Client: The target is SCY1-like protein 2 from Araneoidea, possibly a single domain of it.

Target sequence: MQIKFFMEPAVHALQYLDVIQMKDSTHKSHFYHSLQGTLFSIPKKLWFQHVLPSLKTELQSPEVLAAALQPLLFMIEESTVEEYQNEILPVFRTVFSMPKSVQATVTLLENLDIIMKKTPKSDIKADVLPMLYSAFESTTPQIQVTKSY

Starting binder: MKKLEKGVELLFKFFKEEIKSDKEKKKFDEAIEEVKEILKDEYSEDKIEILIKLLKKAAKLAKKV

Here is the predicted structure of the unmutated complex.
Amino acid sequence: MQIKFFMEPAVHALQYLDVIQMKDSTHKSHFYHSLQGTLFSIPKKLWFQHVLPSLKTELQSPEVLAAALQPLLFMIEESTVEEYQNEILPVFRTVFSMPKSVQATVTLLENLDIIMKKTPKSDIKADVLPMLYSAFESTTPQIQVTKSY
Amino acid sequence: MKKLEKGVELLFKFFKEEIKSDKEKKKFDEAIEEVKEILKDEYSEDKIEILIKLLKKAAKLAKKV
């Protein structure tokens, strides 16, 4: 048996997350889109112990929320229901009250089947649906909606 | 595009379960057809905005339950 310590991309991603708060929004968005591919290389234990805590603070920034949702939703898809409800859902709940751009709203809709499959039905009605109603009311087009990555 | 269509269909399923009035269900079905027409076309910022407005309209029908 060989246990890989950290693959080179995984180490770079974790180091980047340590200083993510010092990066501008364009570099953060690029990183978050590339992070999805790198998460395959990061052990799940570190998703919950390192990646999620770093993402939690970033998910509070409306400017980067749409991009930060991508790795969050990937982790939701690849986690068990128990892992989602215990580790990820508390972080995801902090997003529910945030202002949502058109891009963030579309991203949530694109992944709604995963969210509804793994979220308890009572939480869907109490939290997820009201969050979507609010997003539809408050959605504002962003000047960079069409920006290529 | 398939992911967005799937998500919207799932959302409509939940919304429709909350609607009790046959009259409001009919209005909801009309809104669904408008959304389906939007989703057939290529995405543009204008069409995404129209989609959001239609989803807002559908959500209001569901909340009246």
């Amino acid at each position: 048996m060989q246990i890989k310590f950290f693959m080179e991309p995984a180490v770079h991603a974790l180091q980047y997350l340590d200083v993510i708060q010092m990066k501008d929004s364009t570099h953060k968005s690029h990183f978050y889109h590339s992070l999805q591919g790198t998460l395959f290389s990061i052990p799940k234990k570190l998703w919950f112990q390192h990646v999620l805590p770093s993402l939690k603070t970033e998910l509070q920034s409306p400017e980067v929320l749409a991009a930060a949702l991508q790795p969050l939703l990937f982790m939701i898809e690849e986690s068990t229901v128990e892992e989602y409800q215990n580790e990820i859902l508390p972080v995801f709940r902090t997003v529910f009250s945030m202002p949502k751009s058109v891009q963030a709203t579309v991203t949530l809709l694109e992944n709604l089947d995963i969210i509804m499959k793994k979220t308890p039905k009572s939480d869907i009605k109490a939290d997820v649906l009201p969050m979507l109603y609010s997003a539809f009311e408050s959605t504002t087009p962003q000047i960079q909606v069409t920006k290529s990555y | 595009m398939k992911k967005l269509e799937k998500g919207v269909e799932l959302l409509f399923k939940f919304f429709k379960e909350e609607i009790k009035s046959d009259k409001e269900k009919k209005k909801f079905d009309e809104a669904i057809e408008e959304v389906k027409e939007i989703l057939k076309d290529e995405y543009s910022e204008d069409k995404i905005e129209i989609l959001i407005k239609l989803l807002k309209k559908a959500a209001k029908l569901a909340k009246k339950v």

Consultant: All the structures and binding outcomes here are computational predictions, and none has been measured.

Client: What happens with Ile52Leu and Lys56Ala, in the binder's third helix?

Consultant: The design ranks about level with the start, which remains the template. Leu52 keeps contact with target Phe136 and trades Thr139 for Val102. Ala56 gives up the lysine's salt bridge to target Glu137 and touches Phe136 instead. That bridge seems dispensable, unless the new nonpolar contacts make up for it.

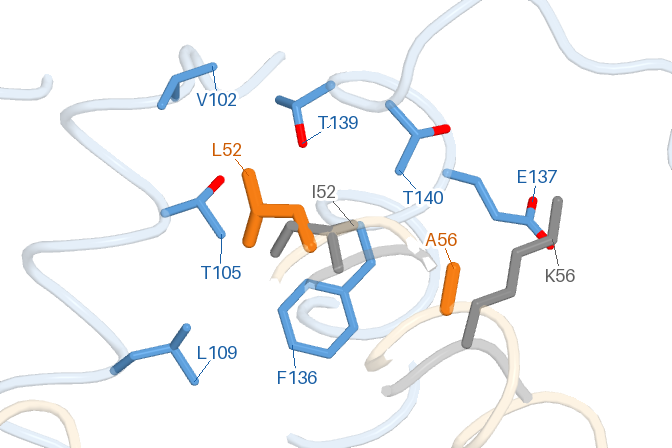
Ile52Leu and Lys56Ala near target Val102, Phe136, Glu137 and Thr139, with old side chains gray, new ones orange and target residues blue. In every panel, a dashed line is a polar contact in that particular model; the discussion ignores those that don't recur across predictions.

Client: And Lys3His in the first helix, with Leu55Val in the third?

Consultant: That ranks far worse, with no reliable placement on the target. In the template, Lys3 lies against target Glu110 and Leu55 against Phe136. Histidine is shorter and mostly uncharged, and valine has less reach than leucine, so either could weaken its contact.

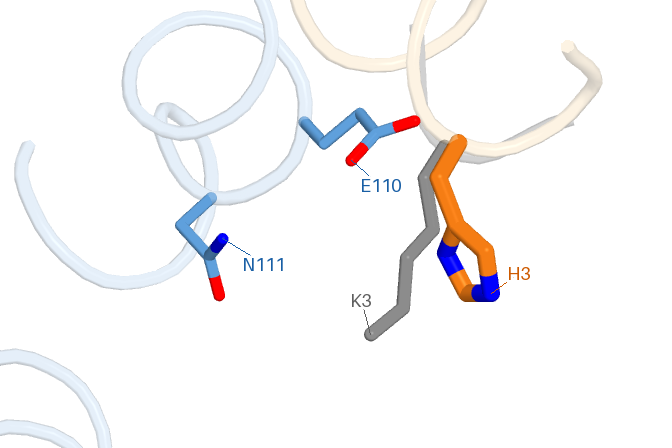
Lys3His beside target Glu110 and Asn111.

Client: How about Glu18Gln in the first helix and Ala59Val in the third?

Consultant: Predicted binding is much weaker, and the docking becomes uncertain. Glutamine removes the charge that pairs Glu18 with target Lys125, while valine adds branched bulk where Ala59 meets target Tyr133. This design cannot separate the two effects.

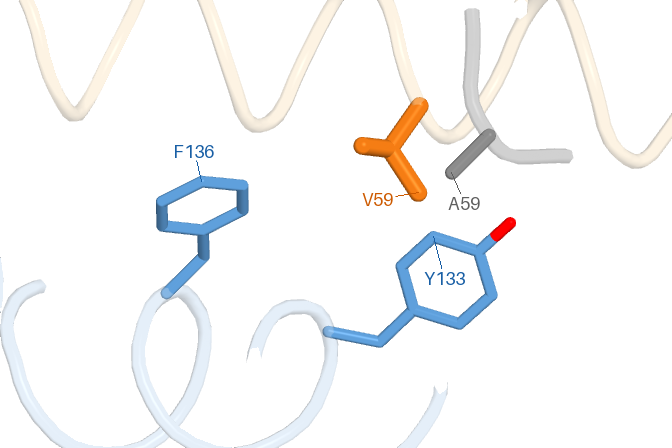
Ala59Val beside target Tyr133 and Phe136.

Client: What do Lys3Tyr and Gly7Val do in the first helix?

Consultant: They rank far below the template, without a dependable binding arrangement. Tyrosine removes the positive charge beside target Glu110. Gly7 only grazes target Leu109 and Leu112, and valine may have the wrong shape or chemistry for that space.

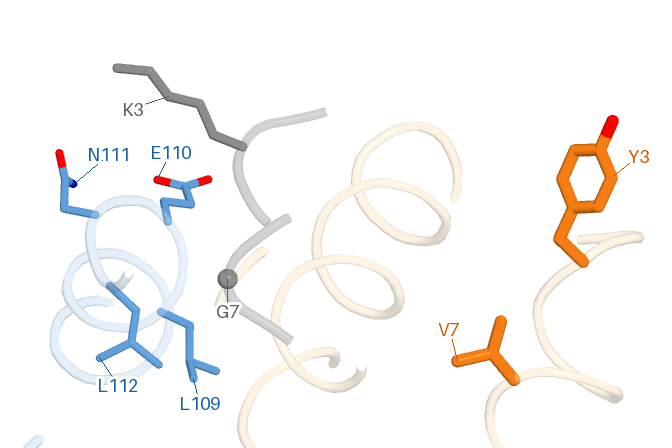
Lys3Tyr and Gly7Val, overlaid on the template's pose, near target Leu109, Glu110 and Leu112.

Client: Suppose the first helix takes Lys3Glu, Phe14Met, Phe15Leu and Glu18Met.

Consultant: The ranking falls sharply, and no convincing complex emerges. Glu3 would put like charges together at target Glu110, and Met18 cannot form the salt bridge to Lys125. The binder also loses the Phe14 ring against target Met116, Ile124 and Leu129, and the Phe15 ring against Tyr133. Any of these could contribute.

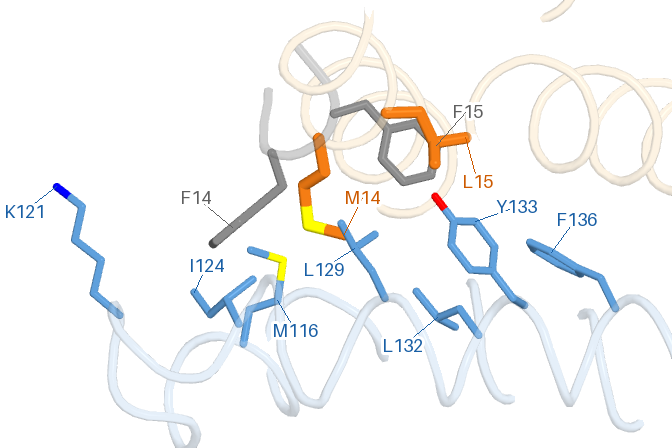
Phe14Met and Phe15Leu near target Met116, Ile124, Leu129 and Tyr133.

Client: What about Gly7Asn, with Lys63Ile near the end of the third helix?

Consultant: This design ranks better and becomes the template. Where glycine offered almost nothing, Asn7 hydrogen-bonds to the target backbone at Leu109 and Glu110, bonds to Asp113 and rests against Leu112. Ile63 keeps the lysine's contact with target Tyr133.

The binder also shifts: Leu11 reaches target Leu132 and Phe15 reaches Leu129, while Lys6 and Leu10 lose close contact with Asp113. The asparagine's hydrogen bonds are an appealing explanation, though Ile63 may share the credit.

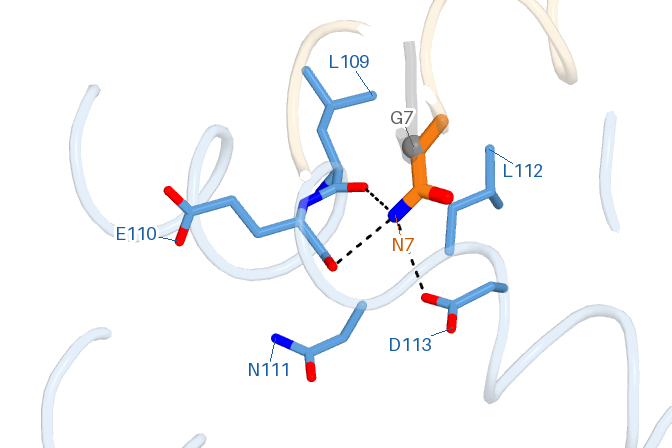
Gly7Asn among target Leu109, Glu110, Leu112 and Asp113.

Client: And Lys3Arg, with Ile48Leu in the third helix?

Consultant: The pair is predicted to bind more tightly, and both enter the template. Lys3 simply lay against target Glu110. Arg3 adds hydrogen bonds to that residue's backbone and to Asn111, plus a salt bridge to Asp113. Its broad, charged tip can serve several partners at once, which plausibly suits this acidic patch. Position 48 meanwhile moves from target Val102 to Val106, and its contribution is not isolated.

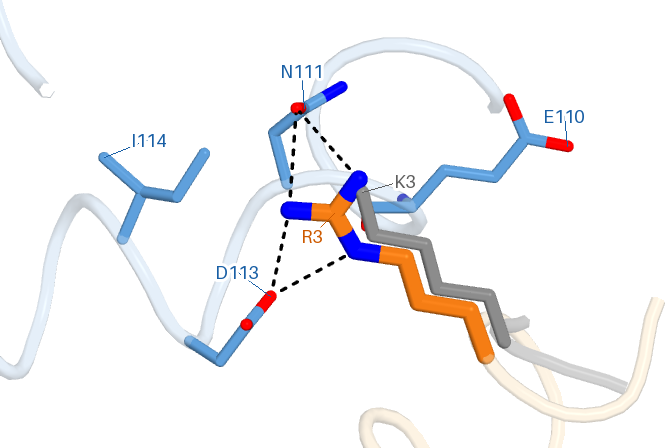
Lys3Arg with target Glu110, Asn111 and Asp113.

Client: How do Leu11Gln, Glu18Thr, Lys56Glu and Lys60Leu fare?

Consultant: Far worse, and the binder's position becomes unreliable. Gln11, in the first helix, would bring a polar group among target Leu112, Leu132 and Phe136. Thr18 cannot keep the salt bridge to Lys125, Glu56 would face the like-charged Glu137, and Leu60 alters a third-helix contact with Tyr133. Burying a polar group is a plausible cost, but only one of several.

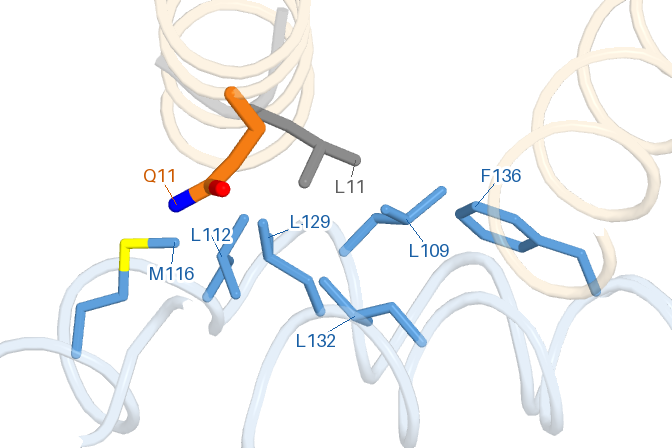
Leu11Gln, overlaid on the template's pose, near target Leu112, Leu132 and Phe136.

Client: What comes of Lys56Arg with Ala59Pro?

Consultant: Much weaker predicted binding. Arg56 gains hydrogen bonds to the target backbone at Phe136 and Thr139 but leaves Glu137, and binder Ile52 loses Phe136. Pro59 touches Tyr133 and Phe136 just as alanine did. The contacts hardly explain so large a drop. Proline lacks the backbone hydrogen a helix needs, so it may strain the third helix.

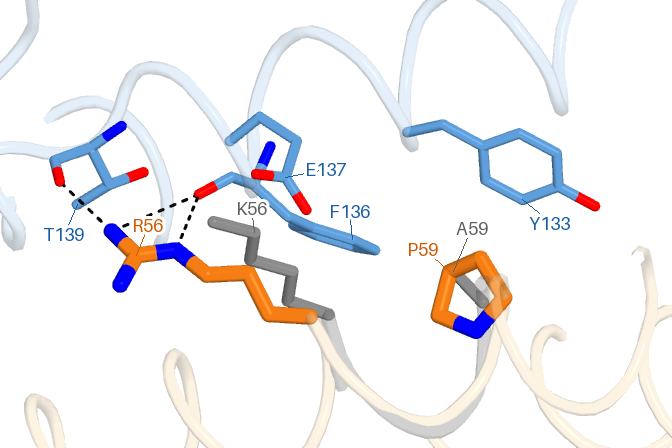
Lys56Arg and Ala59Pro near target Tyr133, Phe136, Glu137 and Thr139.

Client: And Asn7Ile with Lys56His?

Consultant: That design ranks far worse and has no trustworthy fit to the target. Isoleucine cannot make the asparagine's side-chain hydrogen bonds to target Leu109, Glu110 and Asp113, and histidine alters the contact with Phe136 and Glu137. Together with the Val7 design, this suggests that position 7 dislikes branched, nonpolar side chains, though neither was tried alone.

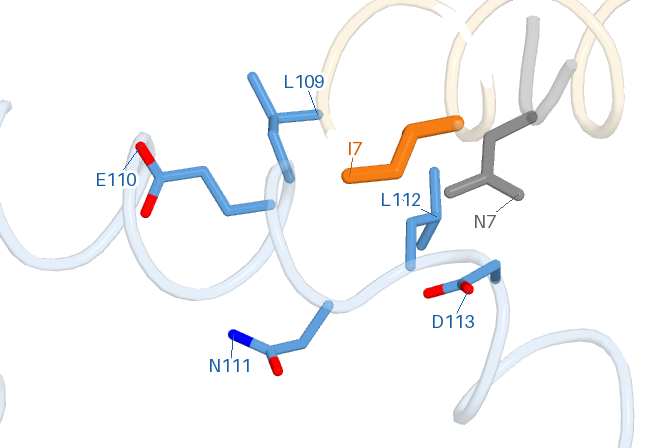
Asn7Ile beside target Leu109, Glu110 and Asp113.

Client: What about Leu11Val and Ile63Leu?

Consultant: The ranking is essentially unchanged, so the template stays. Val11 keeps target Leu132 but no longer reaches Leu112 or Phe136, and Leu63 moves from Tyr133 to Leu129. Binder Leu4 picks up Val106, and Val65 picks up Tyr133. Both substituted positions seem to allow some reshaping with nonpolar side chains.

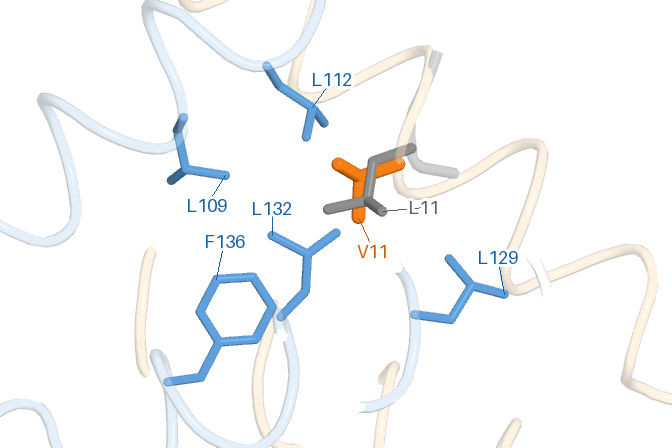
Leu11Val near target Leu112, Leu132 and Phe136.

Client: How does Phe14Tyr do with Lys60Ala?

Consultant: It ranks about the same, and neither is kept. Tyr14 preserves the ring's contacts with target Met116, Ile124 and Leu129 and adds Lys125. Ala60 still touches Tyr133. Apparently there is room for a hydroxyl at 14, and little need for a long, charged side chain at 60.

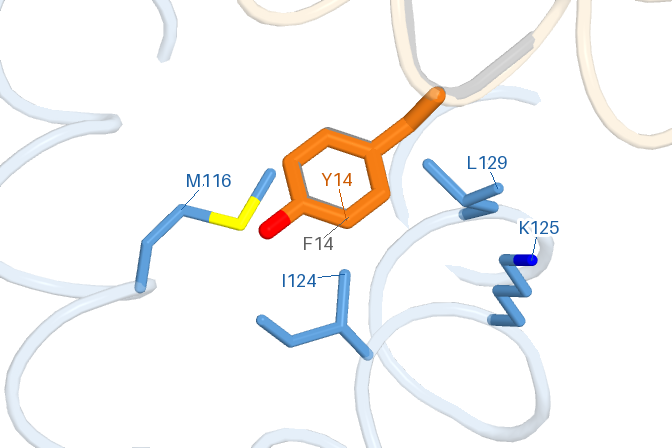
Phe14Tyr with target Met116, Ile124, Lys125 and Leu129.

Client: And Glu18Tyr combined with Ile52Leu?

Consultant: This is predicted to bind more weakly. Tyr18 lies against target Lys125 and Leu129 but forfeits the salt bridge. Leu52 keeps Val102, Thr105 and Phe136 while losing Thr139, and binder Leu11 slips away from Leu132 and Phe136. Leu52 appeared earlier in a neutral design, so suspicion leans toward the tyrosine, although the template has changed since then.

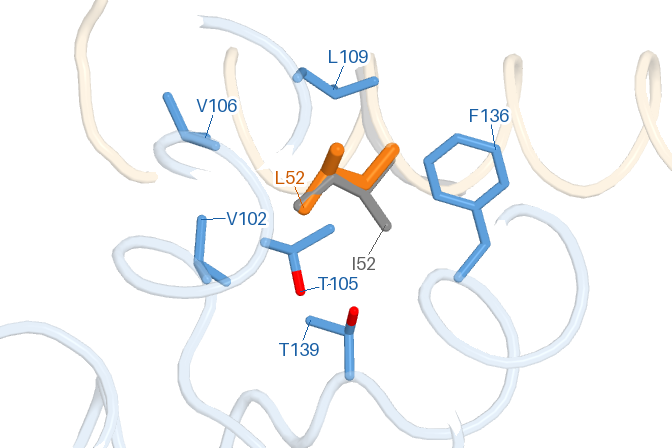
Ile52Leu near target Val102, Thr105, Phe136 and Thr139.

Client: What of Phe15Met, Glu18Gln, Glu49Leu and Val65Asn?

Consultant: They rank better, and all are carried into the template. In the third helix, Leu49 keeps the glutamate's contact with target Pro141 and adds Val102, nonpolar partners that probably suit leucine. In the binder's tail, Val65 had no stable partner, whereas Asn65 makes a backbone hydrogen bond to target Lys125. Met15 keeps Leu129 but lets go of Phe136, and Gln18 stays against Lys125 without a salt bridge.

No single substitution can be credited. Still, that bridge is evidently not essential, which makes Ala59Val the likelier problem in the earlier Gln18 design.

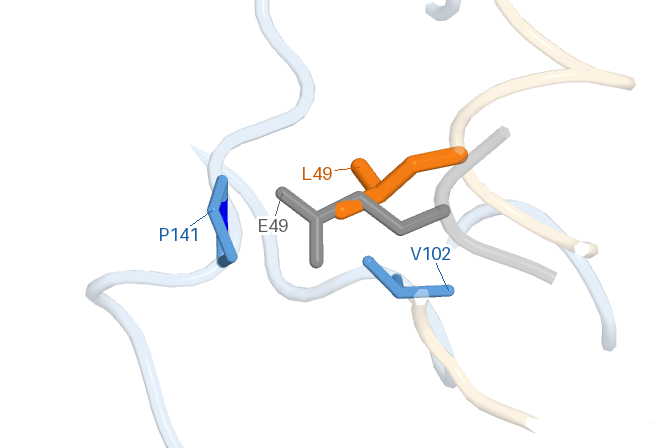
Glu49Leu beside target Val102 and Pro141.

Client: What happens with Ala59Glu and Asn65Phe?

Consultant: The design ranks much worse. Glu59 still touches target Tyr133, but loses Phe136 and brings its negative charge close to Glu137. Phe65 loses the hydrogen bond to Lys125 and finds no lasting contact. Charge repulsion is a likely factor. Valine, proline and glutamate at 59 have each appeared in much weaker predictions, hinting that a small, helix-friendly residue fits best.

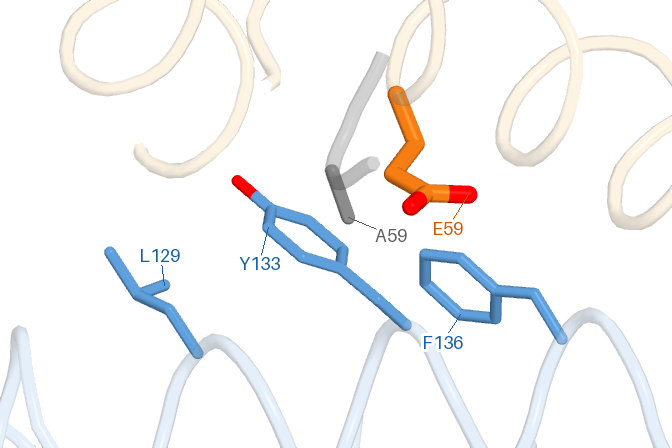
Ala59Glu near target Tyr133 and Phe136.

Client: How about Arg3Trp, Gln18Met, Glu45Arg and Lys56Arg?

Consultant: Predicted binding drops steeply, and the docking is unresolved. Tryptophan cannot reproduce the arginine's polar network with target Glu110, Asn111 and Asp113, which may be the main loss. However, Met18 also changes the contact with Lys125, Arg45 reverses a third-helix charge beside Val102, and Arg56 alters the contact with Tyr133, Phe136 and Glu137.

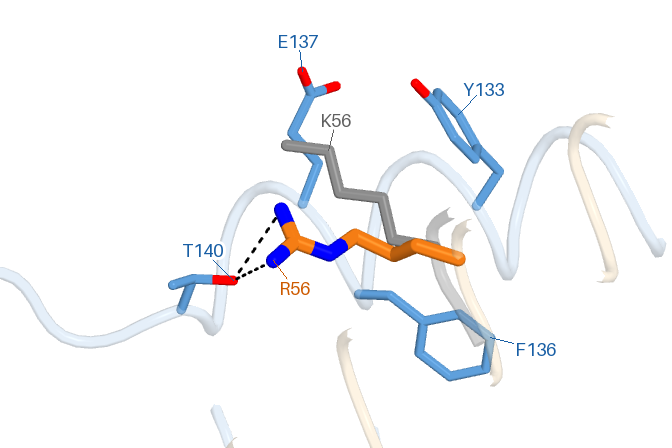
Lys56Arg beside target Tyr133, Phe136 and Glu137.

Client: And Leu10Met in the first helix, with Asp22Glu in the second?

Consultant: They make no appreciable difference to the ranking, and the template stands. Leu10 has no consistent partner, while Met10 reaches target Leu112 and Met116. Position 22 makes no stable contact with either side chain. An added contact does not necessarily improve the prediction.

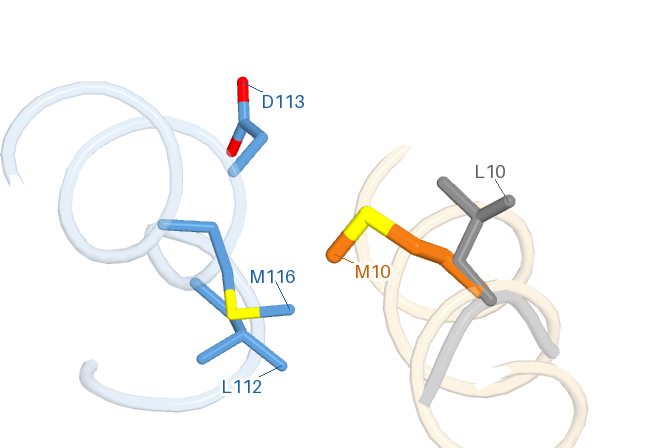
Leu10Met near target Leu112 and Met116.

Client: What do Leu4Met, Leu11Glu, Gln18His and Ile52Thr give?

Consultant: A far lower ranking, with no credible bound arrangement. Glu11 would put a charge against target Leu112 and Leu132, and Thr52 would offer less nonpolar surface to Thr105, Phe136 and Thr139. Met4 changes the first helix's contact with Val106, Leu109 and Glu110, and His18 the contact with Lys125. The cause is not isolated, but Glu11 echoes Gln11 in suggesting that this position should stay nonpolar.

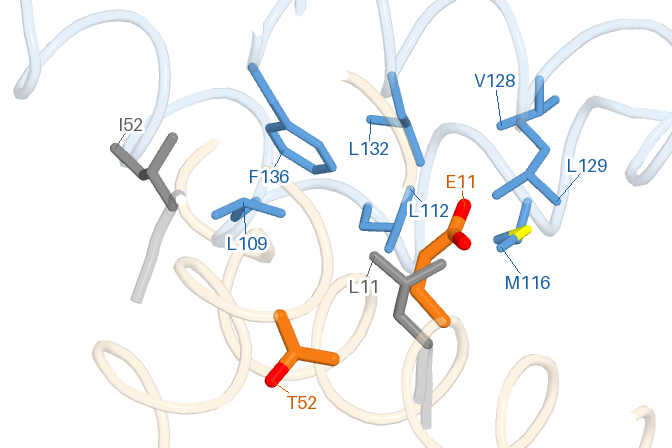
Leu11Glu and Ile52Thr, overlaid on the template's pose, near target Leu112, Leu132 and Phe136.

Client: And Leu55Val with Lys56Gln?

Consultant: That ranks worse, so both are left out. Val55 retains target Phe136 but falls short of Leu109. Gln56 keeps Tyr133 and Phe136 but loses Glu137. Binder Ile52 also loses Thr139, and Ala59 and Ile63 lose Tyr133, so the third helix seems less closely seated. Both Val55 designs rank below their templates, consistent with a need for leucine's reach.

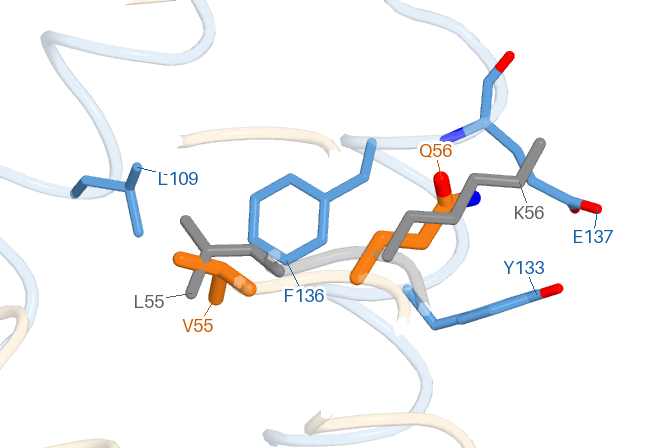
Leu55Val and Lys56Gln near target Leu109, Tyr133, Phe136 and Glu137.

Client: Which design comes out best overall?

Consultant: The one carrying Lys3Arg, Gly7Asn, Phe15Met, Glu18Gln, Ile48Leu, Glu49Leu, Lys63Ile and Val65Asn. It ranks far better than the start, and its interface is predicted with confidence.

Its sequence is: MKRLEKNVELLFKFMKEQIKSDKEKKKFDEAIEEVKEILKDEYSEDKLLILIKLLKKAAKLAIKN

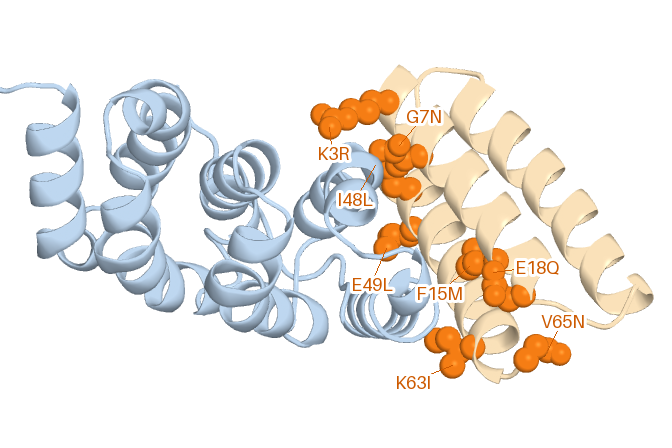
The whole final complex, with the target pale blue, the binder pale orange and side chains that differ from the start as orange spheres.

Client: What does this target want from a binder?

Consultant: The predictions favor a broad nonpolar face, built from the binder's first and third helices, with a polar anchor at one edge. That anchor is Arg3 and Asn7, which hydrogen-bond along the target from Leu109 to Asp113, with the arginine adding a salt bridge.

Along the first helix, they favor Leu4 against target Val106 and Leu109, a nonpolar residue at 11 against Leu132, and an aromatic ring at 14 against Ile124 and Leu129. Along the third, they favor leucines at 48 and 49 around target Val102, Ile52 and Leu55 on Phe136, and a small Ala59 and nonpolar residue at 63 beside Tyr133. Gln18 and the Asn65 backbone meet target Lys125, where a salt bridge appears optional. Positions 10, 22 and 60 look more forgiving.

The predictions argue against losing the positive charge at 3, branched nonpolar residues at 7, polar or charged ones at 11, a shorter side chain at 55, bulk or proline at 59, and acidic residues facing target Glu110 or Glu137. Because every design changes several positions together, these preferences are inferred from combinations.